Side-chain changes in a nanobody modelled against a SixA phosphatase

The target was a SixA phosphatase family protein from Thermoproteaceae, possibly a single domain of it: MAEVLHSGKARARQTAEIFSRRLGAPVRKVDGLAPNDDPRIWASRAEALAADVMLVGHLPHLSRLASLLLVGDPQREVVKFRYSGVARLERGEAGWRLAWYVTPDIAP

The starting binder was a nanobody of 115 residues: QVQLQESGGGLVQPGGSLRLSCAASGSISRFGAMGWYRQPPGKQREWVATINSRYNIYYADSVKGRFAISRDNAKNTVYLQMNDLKPEDTAVYYCNAFDGYGESWGQGTQVTVSS

Predicted complex (target, then binder):
């Protein structure tokens, strides 16, 4: 994990700092992760990533971003996030896929 | 970090055109996403357009069909061609670059659309 990136809002920053300590990855505030930001900002950035990053953001943005990457339509919900849920998306040769998703109910 | 410098702003009449340039101090080729934001008077900064190193392009709905973003990797420069400008396009326009780890912002260039 190269970076933990967050929206700058208090809950996202605090969560990002916890993950930063656990993962040994630096934390940075970035634009585009606020609850109502356009998901196309991070869709464009995600396509250009060279390393794994964790995005700590908010709903509905994270759901719209996942939908845009996975099925090309931010309005077509395919991952039902709950706050504290974590989804891993991977870019393969055929496009993005959901590798796994965990919530507090099923995580140890 | 990449240093960014915008140019091309100015005063233009409604319906007119301007082309903004954003020159980067380092390579912009396959490692990032670049884009344009704007801050209208008295409002928060808002996203306008993004182009990444894979040439995926996205526009905000308010500018789609009127603005065109492009990049010239040989010159490390990103452009925003703005056509059919309207008074609501008046803002300071900022160039933004994301290198996978962090962001760089330019200083901004003023665009004013007024009769």
């Amino acid at each position: 994990m190269a970076e933990v990136l967050h929206s700058g809002k208090a809950r996202a920053r605090q969560t990002a700092e916890i993950f930063s300590r656990r993962l040994g990855a630096p934390v940075r505030k970035v634009d585009g992760l606020a609850p109502n930001d356009d998901p196309r900002i991070w869709a464009s950035r995600a396509e250009a990533l060279a390393a794994d990053v964790m995005l700590v953001g908010h709903l509905p943005h994270l759901s719209r971003l996942a939908s845009l990457l996975l099925v090309g339509d931010p309005q077509r919900e395919v991952v039902k996030f709950r706050y504290s849920g974590v989804a891993r998306l991977e870019r393969g040769e055929a496009g993005w896929r959901l590798a796994w998703y965990v919530t507090p109910d099923i995580a140890p | 970090q990449v240093q960014l410098q915008e140019s091309g702003g100015g005063l233009v009449q409604p319906g007119g055109s301007l082309r903004l340039s954003c020159a980067a101090s380092g390579s912009i080729s396959r490692f990032g996403a670049m884009g344009w934001y704007r801050q209208p008077p008295g409002k928060q900064r808002e996203w306008v357009a993004t182009i990444n190193s894979r040439y995926n392009i996205y526009y905000a709905d308010s500018v789609k069909g009127r603005f065109a973003i492009s990049r010239d990797n040989a010159k490390n420069t990103v452009y925003l061609q703005m056509n059919d400008l309207k008074p609501e396009d008046t803002a300071v326009y900022y160039c933004n670059a994301f290198d996978g780890y962090g962001e760089s912002w330019g200083q901004g260039t003023q665009v004013t659309v007024s009769s």

The site centred on a target helix running from R40 to A48, with nearby strands carrying E3, L5 and R28 and a loop carrying D31. The nanobody's CDR2 lay along the helix, its CDR3 reached across toward the strands, and its framework met the target's D31 and R40. Both chains have an R45, so watch whose is meant. Numbering is sequential along each chain and follows no antibody scheme.

All the structures and binding effects here were predicted by computation, and none should be taken as a laboratory result. Each candidate was made by editing the working design, the best nanobody up to that point, and was compared with it.

1. The combination F98Y, Y101W and G102N scored below the starting design. In CDR3, F98 had rested against the target's L5, W42 and R45, and tyrosine exchanged L5 for L49. W101 kept the old contacts with target E3 and R28, while N102 found no lasting partner. Binder E103 also lost packing against target V30 and D31. No single edit could be blamed, and none was kept.

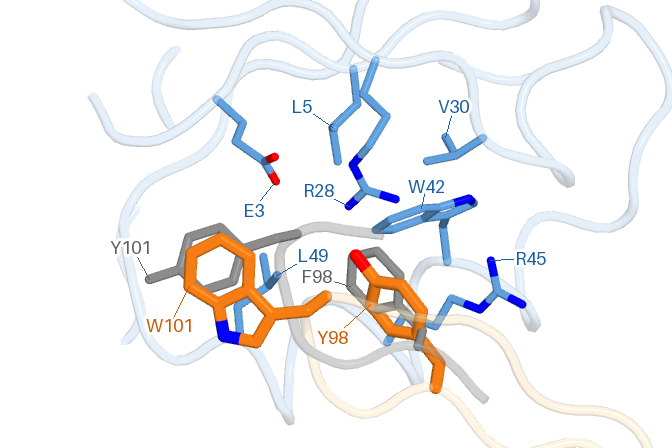
F98Y and Y101W near target L5, R28, W42 and R45, with old side chains in gray, new ones in orange and target residues in blue. Each close-up shows one of several predicted models, with close polar atoms joined by dashes; a bond that most other predictions lack is treated as absent in the text.

2. N52L, in CDR2, was inferior by the score. The asparagine had hydrogen-bonded to the backbone of target S44 and leaned on A48. Leucine lay against S44 and E47, but its side chain cannot form that bond, which probably explains part of the cost. Farther away, the bond from binder Y37 to target D31 also disappeared. The asparagine stayed.

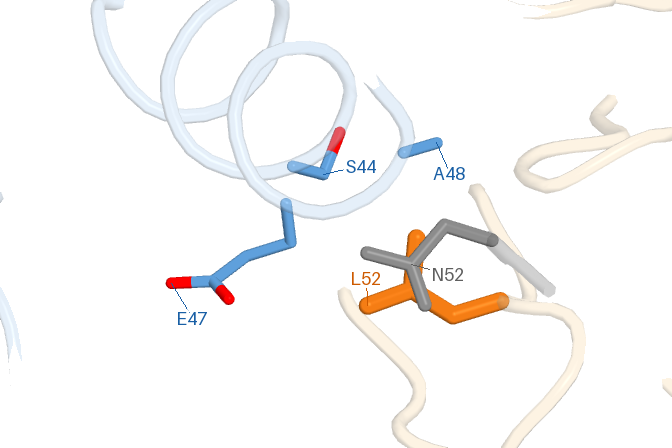
N52L beside target S44, E47 and A48.

3. At the same position, N52R scored far below the working design. The model could not place this nanobody reliably, so there were no new contacts to read. A long, charged side chain may simply not fit where the compact asparagine met the target's helix backbone. The edit was dropped.

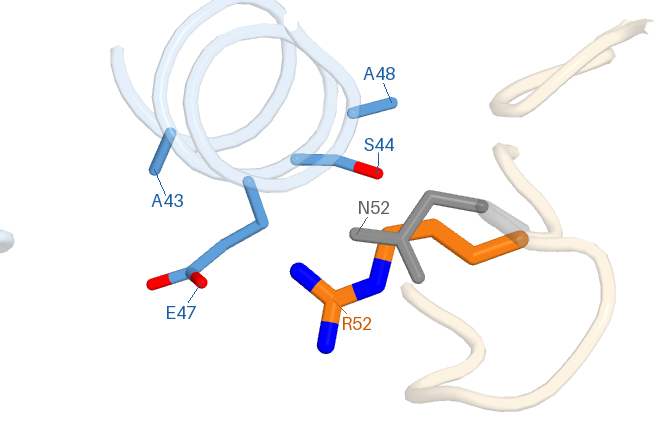
N52R with target A43, S44, E47 and A48.

4. I51V, also in CDR2, scored about level with the working design. Isoleucine and valine both only grazed target S44, so removing one carbon left the interface much as it was. Isoleucine was retained.

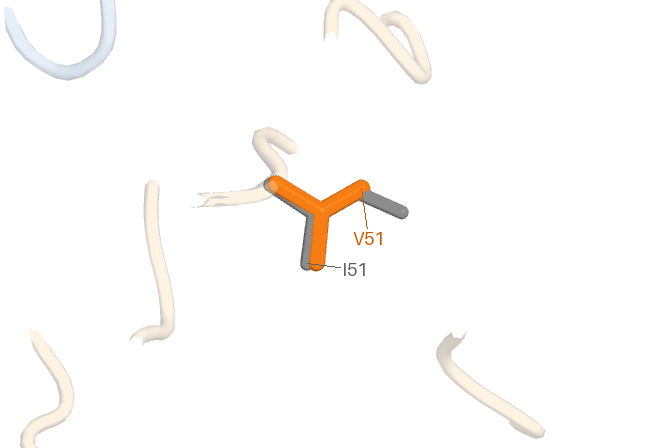
I51V, with no target residue close enough to be drawn.

5. Together, T50S, G100P and G102E were superior by the score. In CDR3, G100 had only brushed the target, whereas proline settled against target L49 and V53. The backbone hydrogen bond to target R28 passed from binder Y101 to D99 and P100. In CDR2, the smaller S50 loosened its contact with target S44, and back in CDR3, E102 stayed marginal. Proline may have helped by stiffening the loop and covering a hydrophobic patch, though its share was not isolated. All three edits entered the working design.

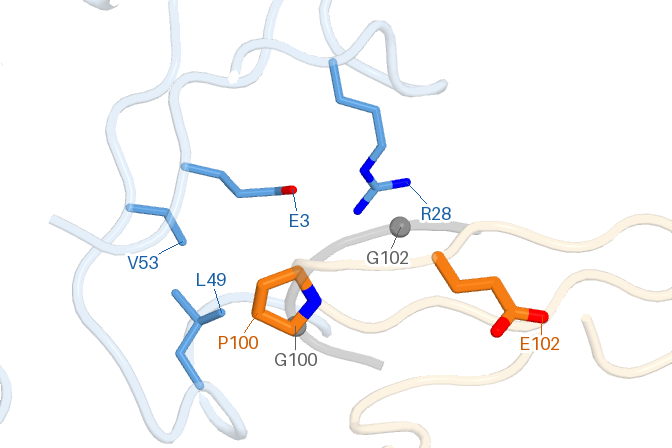
G100P and G102E near target E3, R28, L49 and V53.

6. The candidate with N52S, F98Y and Y101F was far inferior by the score. Serine lost the asparagine's bond to the backbone of target S44, and binder R54 lost its bond to the backbone of target E47. Y98 kept target W42 and R45 but let go of L5 and V30, while F101 drew away from target A2 and E3. With several parts of the interface loosened at once, the cost could not be apportioned. The set was discarded.

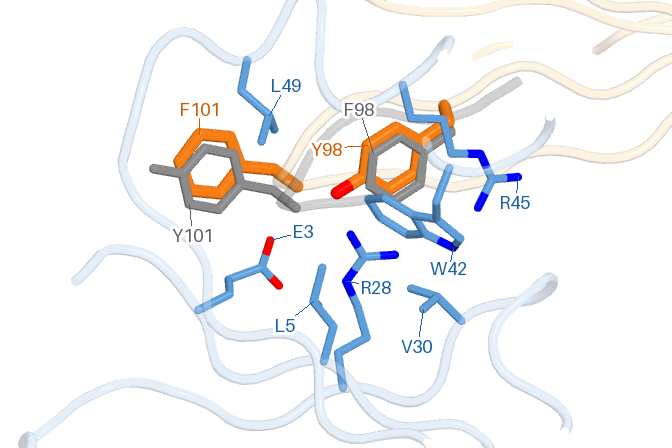
F98Y and Y101F among target E3, L5, V30, W42 and R45.

7. G32V, in CDR1, scored above the working design. Glycine, having no side chain, had scarcely reached target A48. Valine nestled against the target's R45, A48 and L49, and the likely benefit was that it filled an empty, largely nonpolar space at the end of the helix. Binder Y101 lost contact with target A2, but the edit was carried forward.

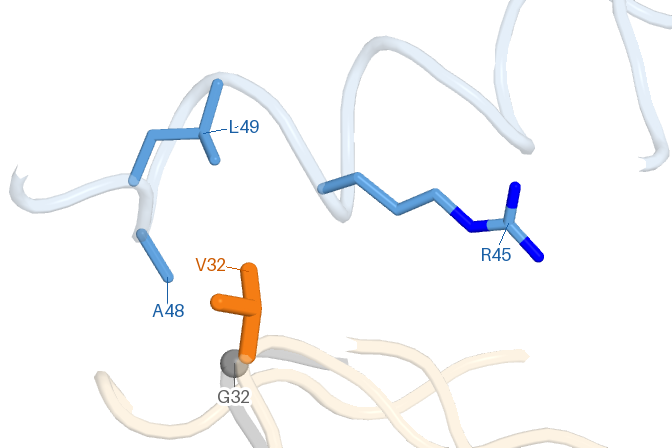
G32V beside target R45, A48 and L49.

8. With V32L, D99T and P100G, the nanobody scored below the working design. Leucine still met target A48 and L49 but missed target R45. In CDR3, both backbone bonds to target R28 vanished, and glycine gave up the proline's packing against target L49 and V53. A floppier loop or a poorer fit at position 32 could each have contributed. None of these edits was adopted.

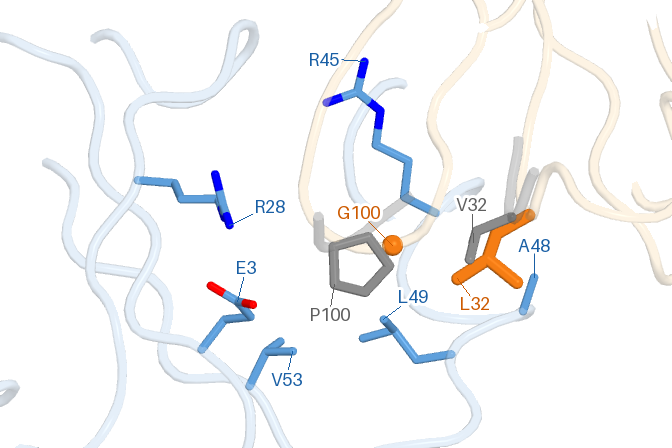
V32L and P100G near target R28, R45, A48, L49 and V53.

9. F98Q proved far inferior by the score. The phenylalanine ring had spanned target V30, W42 and R45, whereas glutamine reached only that arginine, with which it formed a hydrogen bond. Binder D99 and P100 lost their bonds to target R28, although binder E102 gained a salt bridge to it. The new polar contacts apparently could not replace an aromatic ring that covered nonpolar surface and supported the loop. Phenylalanine stayed.

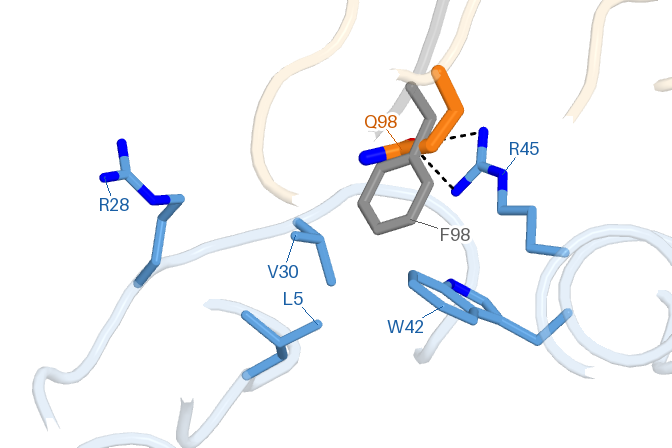
F98Q with target L5, R28, V30, W42 and R45.

10. S53D, in CDR2, scored below the working design and was set aside. Both side chains made only glancing contact with target A48, so the contacts did not explain the result.

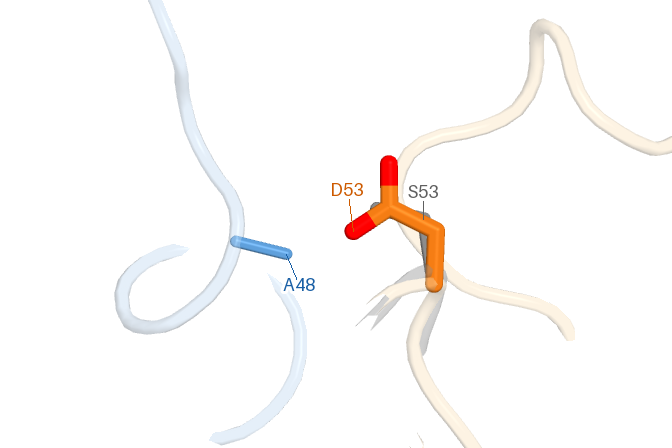
S53D near target A48.

11. Combining V32I, N52L and Y101N gave a candidate that scored far below the working design. No dependable binding arrangement emerged. The edits altered the valine beside target L49, removed the asparagine bonded to target S44, and replaced the ring resting on target E3. N52L had already been costly alone, but need not account for the whole drop. All three were discarded.

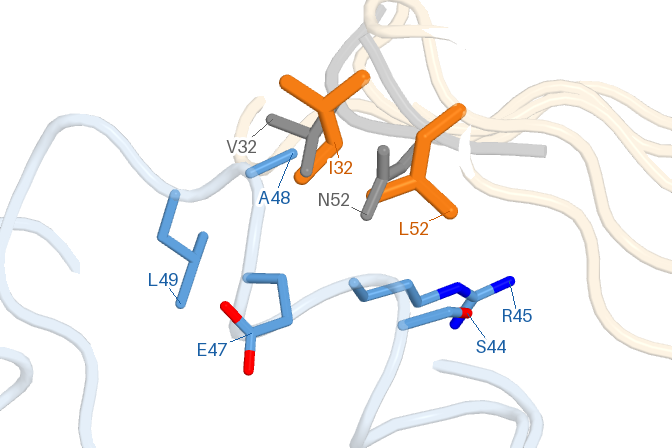
V32I and N52L with target S44, R45, E47, A48 and L49.

12. Y59N, F98W and Y101V together left the score about unchanged. In CDR2, N59 preserved the bond to target R40, as one might expect of a bond made through the binder's backbone. W98 covered target W42, R45 and L49, while V101 withdrew from target E3. Several polar links disappeared, including the salt bridge from binder R45 to target D31. Another aromatic ring thus seemed tolerable at position 98, though gains and losses may have cancelled. The working design stood.

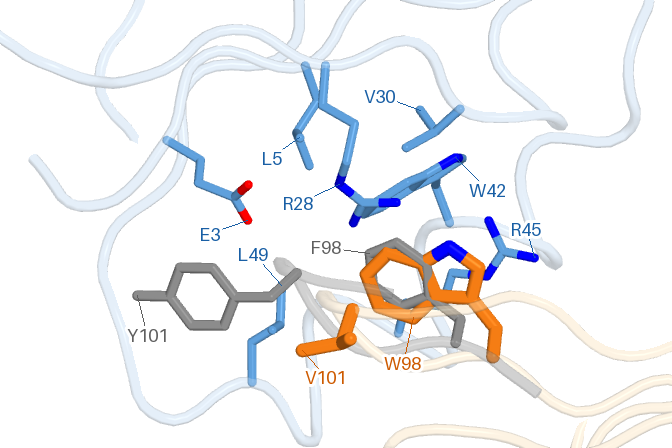
F98W and Y101V near target E3, R28, W42, R45 and L49.

13. The set S50N, I51Q and E103R was far inferior by the score, and its placement on the target was too uncertain to interpret. Binder E103, in CDR3, had formed a salt bridge with target R45, so arginine there would bring like charges together. That was a plausible cause, but the two CDR2 edits could also have mattered. None was kept.

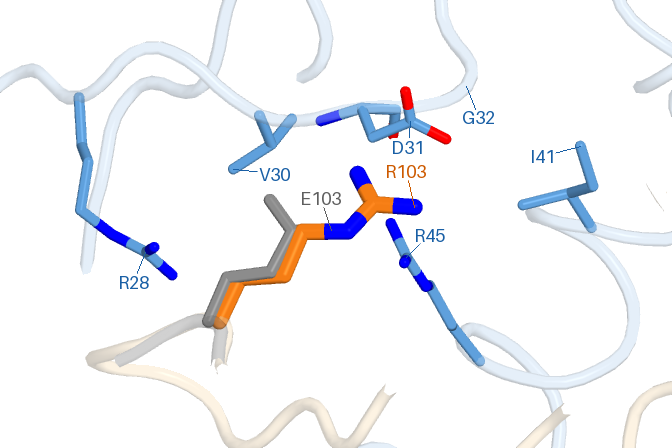
E103R, with the variant laid onto the earlier design's pose, near target D31, I41 and R45.

14. P100W scored much the same as the working design. Tryptophan kept target L49 and V53 and extended to A2, E3 and A51, but lacked the proline's backbone bond to target R28. Extra coverage may have offset the loss of that bond and of the proline's rigidity. Touching more of the target brought no net gain, and proline remained.

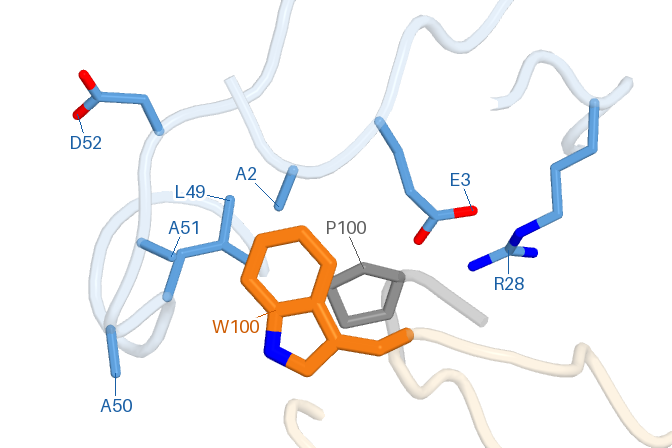
P100W near target A2, E3, R28, L49 and A51.

15. E103H came out inferior by the score. Histidine hydrogen-bonded to target D31 and removed the close approach of two acids, but it gave up the salt bridge to target R45. The bridge from binder R45 to target D31 went too. This suggested that the glutamate's pairing was worth more than its repulsion cost, and it stayed.

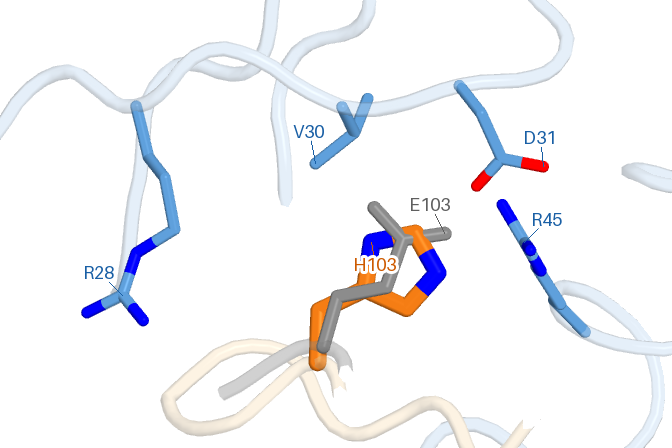
E103H beside target R28, V30, D31 and R45.

16. On its own, V32I scored about even with the working design. Isoleucine met the same target residues as valine, R45, A48 and L49, while binder P100 lost its contact with target L49. The space seemed to accept either branched side chain, which pointed to the other edits, or to the combination, as the trouble in candidate 11. Valine was retained.

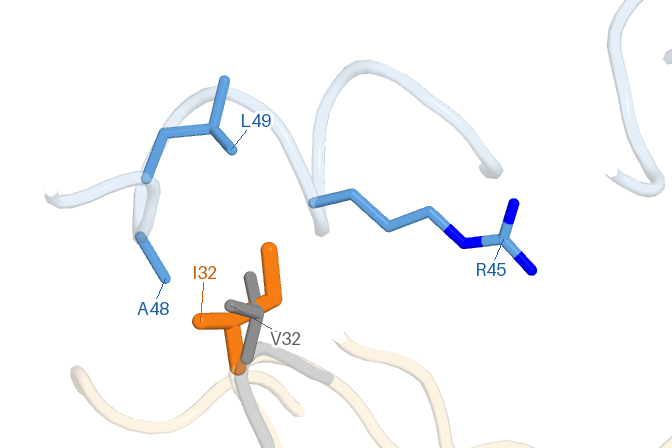
V32I beside target R45, A48 and L49.

17. D99K, in CDR3, was superior by the score. Like the aspartate, lysine bonded to target R28 only through its own backbone. The differences lay next door: binder Y101 gained a hydrogen bond to the backbone of target A2 and contacts with A2 and P26, while binder P100 lost its links to target R28 and V53. The charge reversal may have acted indirectly by reseating the loop, since it made no salt bridge to the target. It joined the working design.

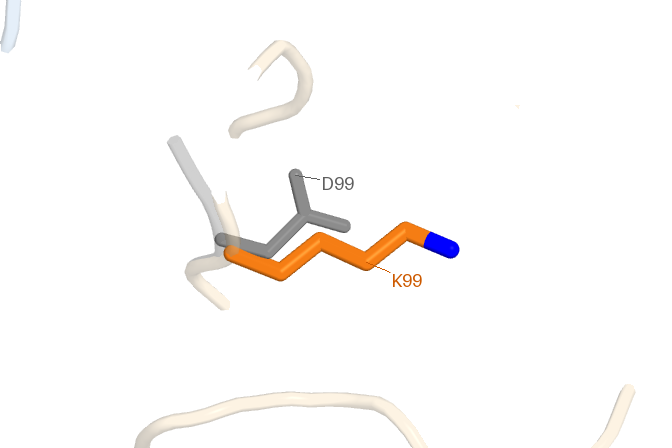
D99K, with no target residue near enough to be shown.

18. I51D scored far below the working design. Neither side chain did more than skim target S44, yet contacts shifted widely. Binder N52 and Y55 gained contacts with target E47, binder V32 lost target R45 and L49, and binder Y37 lost its bond to target D31. Position 51 usually faces into a nanobody's core, so a buried charge may have distorted CDR2 where valine had been harmless. The edit was dropped.

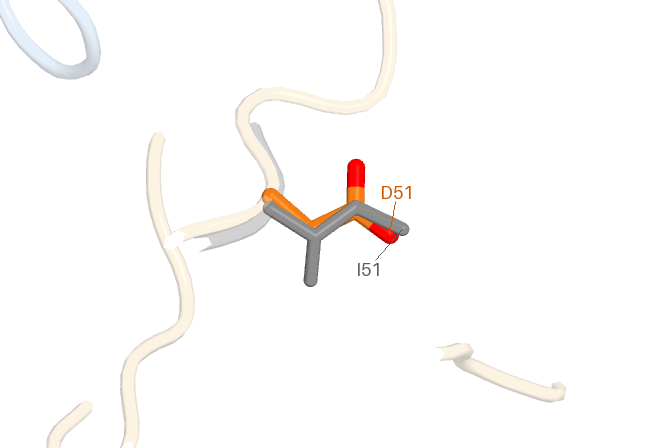
I51D, with no target residue within drawing range.

19. Y58W, in CDR2, made little difference to the score. Both rings lay along the target helix at R40 and S44, with tryptophan exchanging A43 for E47. The bond from binder Y37 to target D31 was lost. The larger ring offered no evident advantage, and tyrosine stayed.

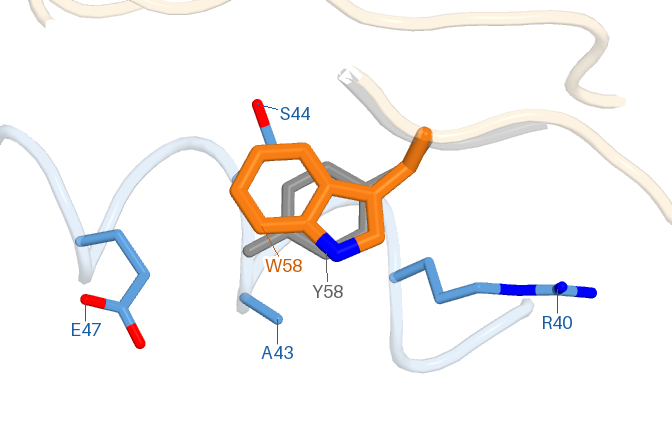
Y58W along target R40, A43, S44 and E47.

The best design was candidate 17, which carried G32V, T50S, D99K, G100P and G102E. It scored far above the start, and its interface was predicted with confidence: QVQLQESGGGLVQPGGSLRLSCAASGSISRFVAMGWYRQPPGKQREWVASINSRYNIYYADSVKGRFAISRDNAKNTVYLQMNDLKPEDTAVYYCNAFKPYEESWGQGTQVTVSS

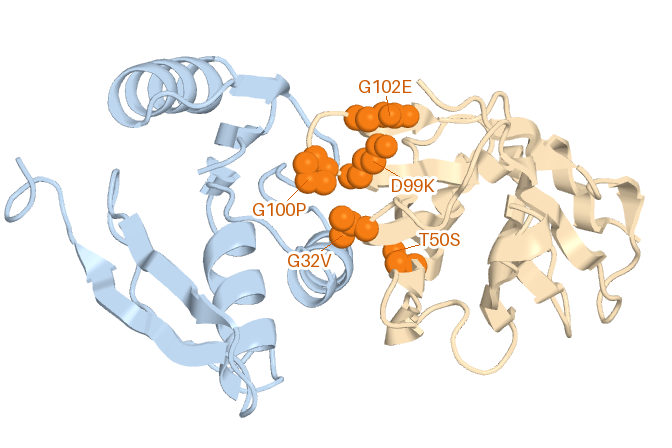
The whole final complex, with the target in pale blue, the binder in pale orange and the side chains that differ from the start as orange spheres.

So what did this target want from a binder? The predictions favored nonpolar cover around its W42, R45, A48 and L49. On the nanobody, that meant valine or isoleucine at 32, an aromatic ring at 98, preferably phenylalanine, and proline or tryptophan at 100. They also favored asparagine at 52 to bond with the helix backbone, glutamate at 103 to pair with target R45, and an aromatic residue at 58. Lysine was preferred to aspartate at 99, perhaps because it helped seat binder Y101 against target A2, E3 and P26.

The modelled interface also rested on binder residues that were never edited: W47 against target D38, R40 and I41, D61 paired with target R40, N96 bonded to target R45, and Y37, R45 and W105 around target D31.

The predictions argued against leucine or arginine at binder position 52, glutamine at 98, aspartate at 51 or 53, and giving up the acid at 103. They favored keeping position 51 hydrophobic and filling empty space with a side chain that fits, while further bulk at 32, 58 or 100 brought no predicted gain in binding.